# Substitutions in a minibinder against an Actinomyces protein

The target was the glycosyl hydrolase family 98 putative carbohydrate-binding module domain-containing protein from Actinomyces.

Target sequence: MTPSAPPAEGGSLTNTQGRDLTRADLFNPPFILKEDLYNVATTSKKKGIGARLRDSDGVEAELRLENRFHKLTFNAGQDNNSASSDLTLRVEVYKDGKSDQFVDIPFNEIKPLEIDVTKVNALKIDLIPLNRDGFKYNGSSSLTAVMFDMRLE

Starting binder sequence: SIMERFVRAEIEKLIAYLEAALADPAVSEAKKAKLRILYAEALELREDFRENMESEKFKGASGARQKKVYGEFMRVVRSIQNGIREVLAQ

Structures and outcomes were computed rather than measured, with each effect drawn from a comparison of predicted interfaces.

## 1. D to N at position 48

Substituting D to N at binder position 48 weakened predicted binding relative to the template, the best design so far. On helix 2, D48 had packed against target F31 and formed a salt bridge with target K34. N48 kept the packing but offered K34 only a hydrogen bond, suggesting that the charge mattered. Binder E86 gained a hydrogen bond to target S140, without making up the loss. D48 stayed.

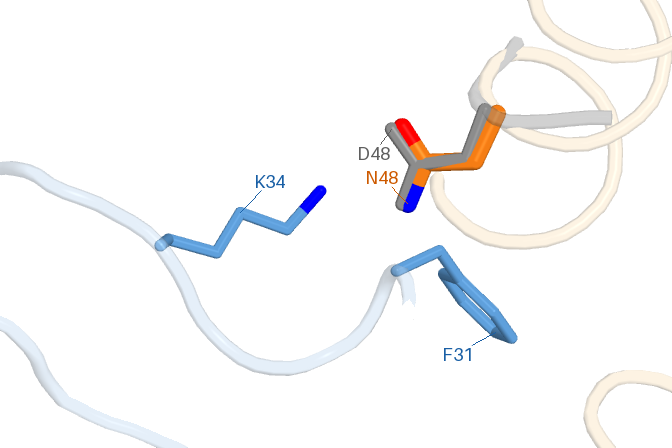
D to N at position 48, with the old side chain gray, the new one orange, and target F31 and K34 blue. The close-ups each come from a single predicted structure, whose polar contacts are dashed; the text counts only contacts that most of the models share.

## 2. F to T at position 73 and E to S at position 86

Together, F to T at position 73 and E to S at position 86 produced far looser predicted binding than the template. On helix 4, F73 had rested on target F31, while E86 lay against target G139 and S140, hydrogen-bonding to the latter's backbone. The variant could not be placed reliably, and neither substitution could be blamed alone. Both were dropped.

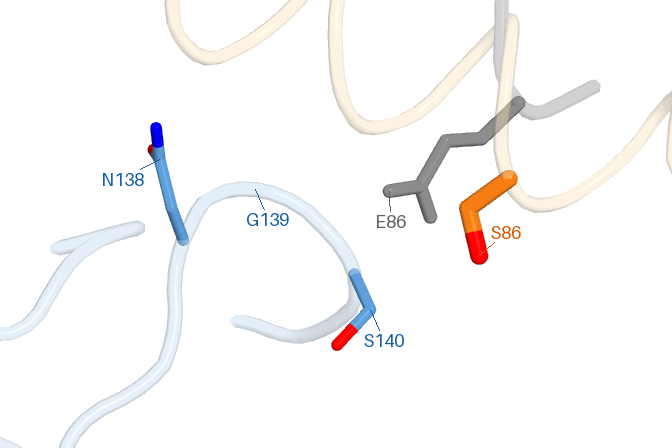
E to S at position 86, with target N138, G139 and S140.

## 3. F to W at position 73

Predicted affinity after F to W at position 73 stood far below that of the template. No dependable binding arrangement emerged, so the new contacts were unknown. The larger ring system may not have fitted where phenylalanine met target F31. F73 was retained.

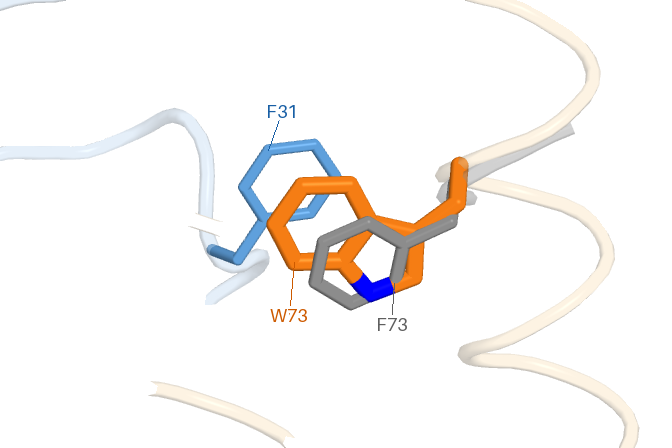
F to W at position 73, with target F31.

## 4. K to E at position 68 and E to I at position 86

With K to E at position 68 and E to I at position 86, both on helix 4, predicted binding improved relative to the template. Position 68 made no lasting target contact in either form. I86 gave up the hydrogen bond to the backbone of target S140 but still lay against G139 and S140. A nonpolar side chain may suit that loop, although the charge reversal at 68 could have contributed indirectly. Both entered the template.

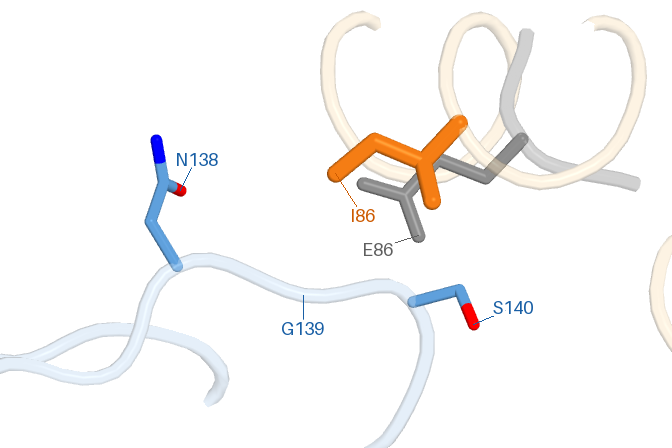
E to I at position 86, with target N138, G139 and S140.

## 5. S to D at position 79

Compared with the template, S to D at position 79 produced looser predicted binding. S79, on helix 4, had only grazed target R54 and D55. Aspartate brought a negative charge near D55, and repulsion probably outweighed a new salt bridge between binder K57 and target E9. Serine stayed.

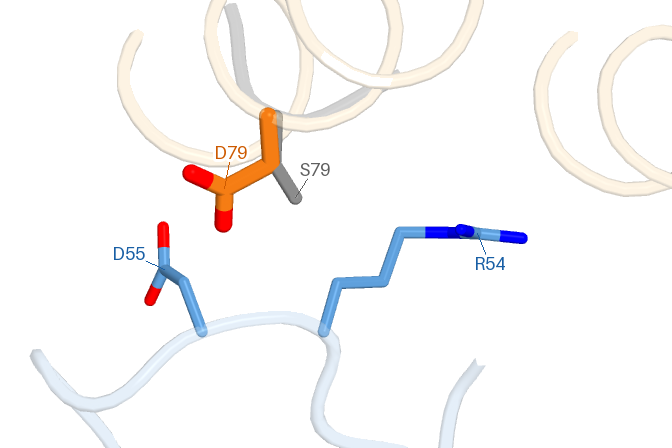
S to D at position 79, with target R54 and D55.

## 6. A to R at position 9

Computed affinity after A to R at position 9 stood about level with that of the template. Neither side chain at this helix 1 site engaged the target consistently, and A9 was kept.

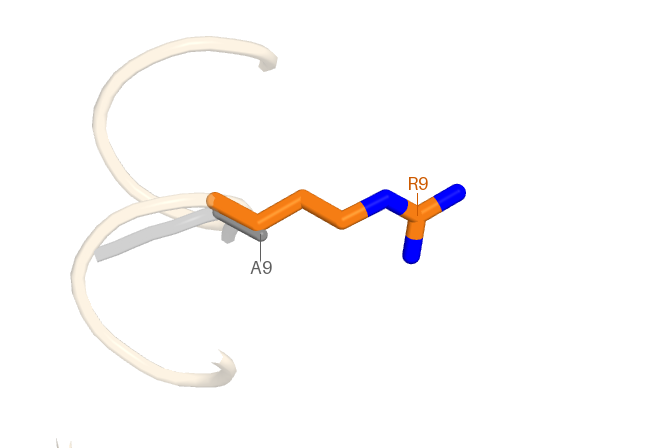
A to R at position 9, with no target residue near enough to draw.

## 7. F to R at position 73 and I to T at position 86

The pairing of F to R at position 73 with I to T at position 86 greatly weakened predicted binding relative to the template. More polar side chains replaced those that had met target F31 and the target loop at G139 and S140. The modelled complex was too uncertain to interpret, and the round did not separate the two effects. Neither substitution was kept.

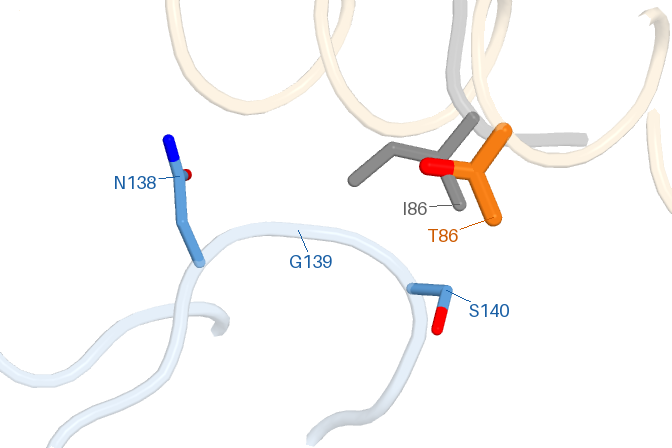
I to T at position 86, with target N138, G139 and S140.

## 8. G to A at position 83

G to A at position 83 produced tighter predicted binding than the template. Glycine had scarcely reached target G139 and S140, whereas alanine packed against target R54 and S140. The added methyl group probably filled a small gap, and alanine's preference for helices may also have steadied helix 4. A83 joined the template.

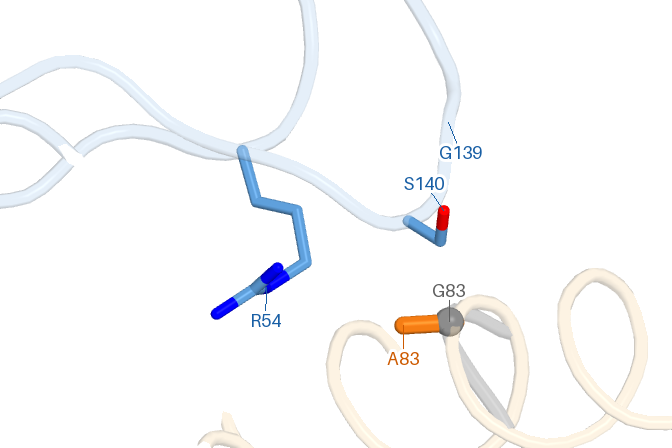
G to A at position 83, with target R54, G139 and S140.

## 9. F to I at position 73

Predicted affinity after F to I at position 73 fell below that of the template. Isoleucine still touched target F31, but binder V76 lost its contact with that ring while binder N52 gained one. A branched aliphatic group apparently could not reproduce the packing around a flat phenyl ring. The template was unchanged.

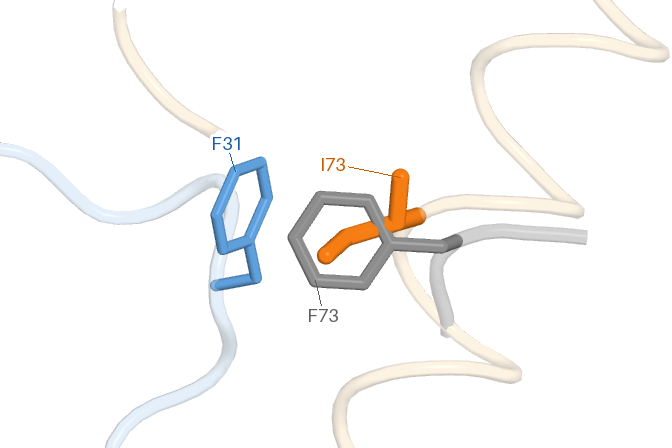
F to I at position 73, with target F31.

## 10. R to K at position 75

R to K at position 75 left predicted binding essentially unchanged relative to the template. From helix 4, arginine had formed a salt bridge with target D55, packed against target D57 and hydrogen-bonded to the backbone of target G58. Lysine kept only the D57 contact, so the lost polar links may have added little beyond a nearby positive charge. R75 remained.

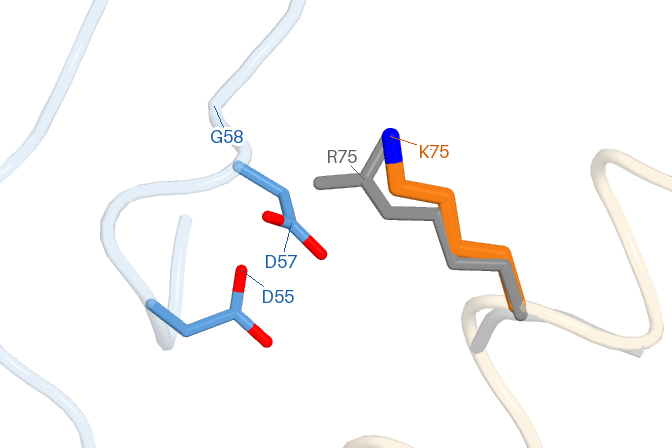
R to K at position 75, with target D55, D57 and G58.

## 11. F to D at position 73

Set against the template, F to D at position 73 produced far looser modelled binding. Aspartate still contacted target F31, but holding a charged group against a nonpolar ring probably cost it favorable interactions with water. The substitution was discarded.

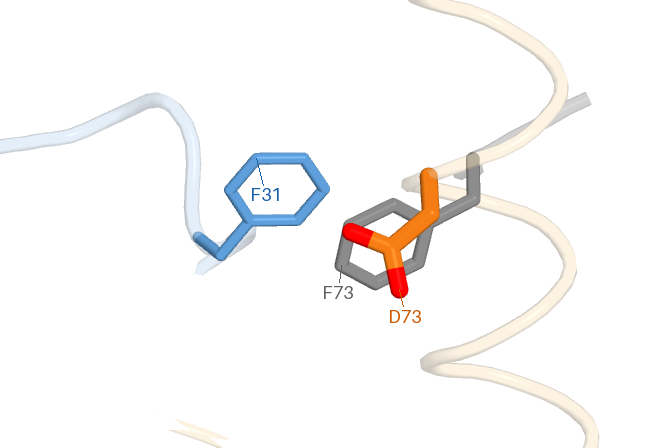
F to D at position 73, with target F31.

## 12. F to V at position 73

Expected affinity after F to V at position 73 stood below the template's. As with isoleucine, the side chain still met target F31, while binder V76 lost touch with that ring and binder N52 reached it. Nonpolar character seemed to limit the damage without replacing phenylalanine's shape. F73 stayed.

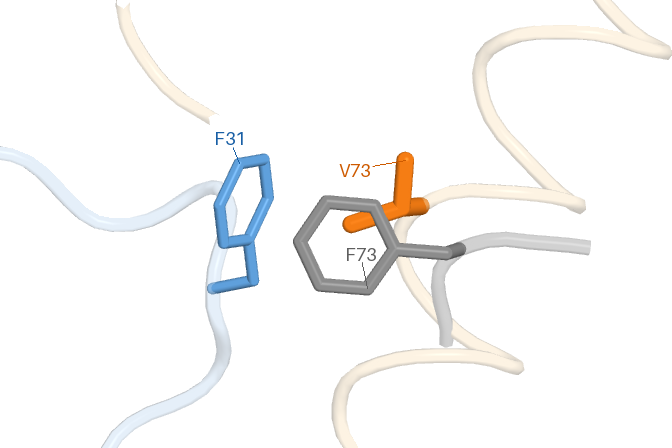
F to V at position 73, with target F31.

## 13. V to L at position 77

With V to L at position 77, predicted binding was about the same as the template's. Although on helix 4, neither residue made a persistent target contact, which may explain why the extra bulk was tolerated. V77 was retained.

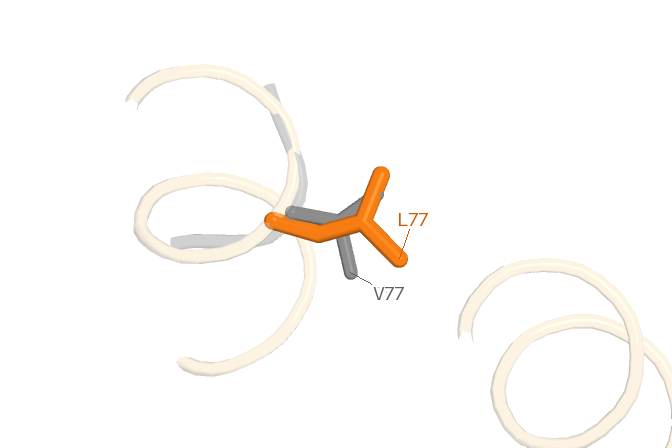
V to L at position 77, with no target residue near enough to draw.

## 14. A to Y at position 83

A to Y at position 83 produced much looser predicted binding than the template. Tyrosine kept alanine's contacts with target R54 and S140, reached G139 and hydrogen-bonded to the R54 backbone. However, binder I86 lost its packing against target G139 and S140, and binder N82 lost a hydrogen bond to target N138. The large ring probably wedged its neighbors away from the loop. Alanine stayed.

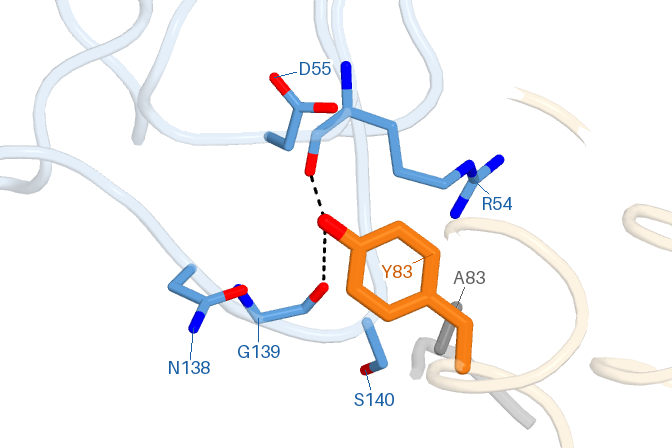
A to Y at position 83, with target R54, D55, N138, G139 and S140.

## 15. D to Y at position 48

Computed affinity after D to Y at position 48 lay far below that of the template. Tyrosine rested against target F31 and K34, but the salt bridge to K34 was gone. As in round 1, the missing charge was a likely cause, perhaps compounded here by bulk. D48 was kept.

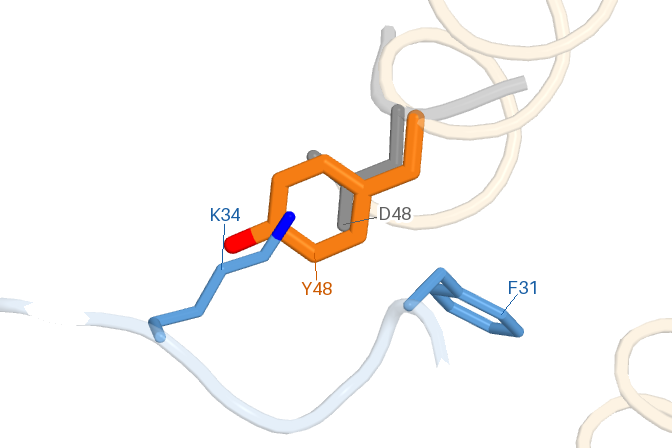
D to Y at position 48, with target F31 and K34.

## 16. E to Y at position 41 and V to Y at position 76

Combining E to Y at position 41 with V to Y at position 76 sharply weakened predicted binding relative to the template. E41, on helix 2, had formed salt bridges with target R52 and R54, and V76, on helix 4, had touched target F31. Lost charge and crowding were both plausible causes, but no trustworthy complex emerged and neither substitution was tried alone. Both were dropped.

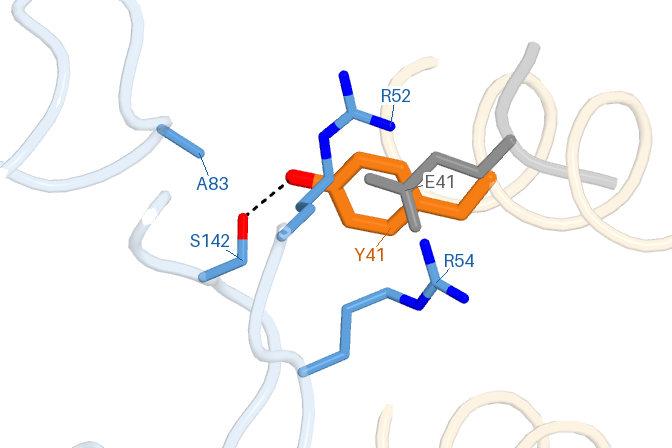
E to Y at binder position 41, with the target's R52, R54, A83 and S142.

## What the target favored in a binder

The best design was the template from round 8, which carried K to E at position 68, G to A at position 83 and E to I at position 86. Its interface was modelled with confidence, and its predicted binding was far better than the starting design's.

Final binder sequence: SIMERFVRAEIEKLIAYLEAALADPAVSEAKKAKLRILYAEALELREDFRENMESEKFKGASGARQKEVYGEFMRVVRSIQNAIRIVLAQ

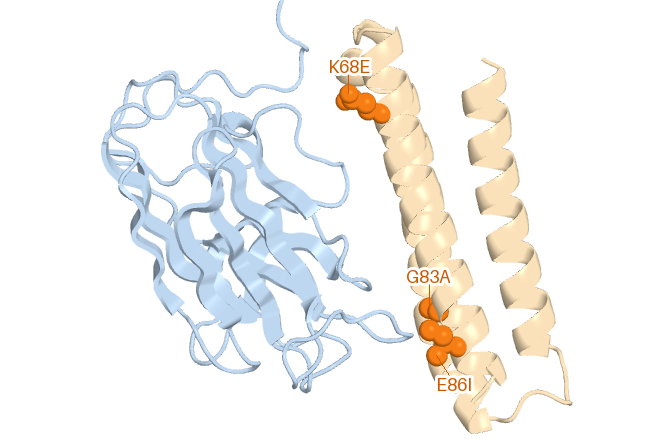
The final complex, with the target pale blue, the binder pale orange, and side chains that differ from the start as orange spheres.

The predictions favored surrounding target F31 with binder L45, D48, E72, F73 and V76. Position 73 did best with phenylalanine: smaller aliphatic residues fared worse, and tryptophan or aspartate far worse. On helix 2, the favored design set acidic side chains against basic target residues, with D48 facing K34, E41 facing R52 and R54, and E44 facing R52. Of these three, only D48 was varied alone.

Near target G139 and S140, the predictions preferred a small alanine at binder position 83 and were compatible with a nonpolar I86, whose gain was never separated from that of E68. Binder position 75 accepted either arginine or lysine. The predictions argued against neutralizing binder position 48, placing an acid at 79 beside target D55, or putting a bulky ring at 83, where new contacts came at the expense of neighboring ones.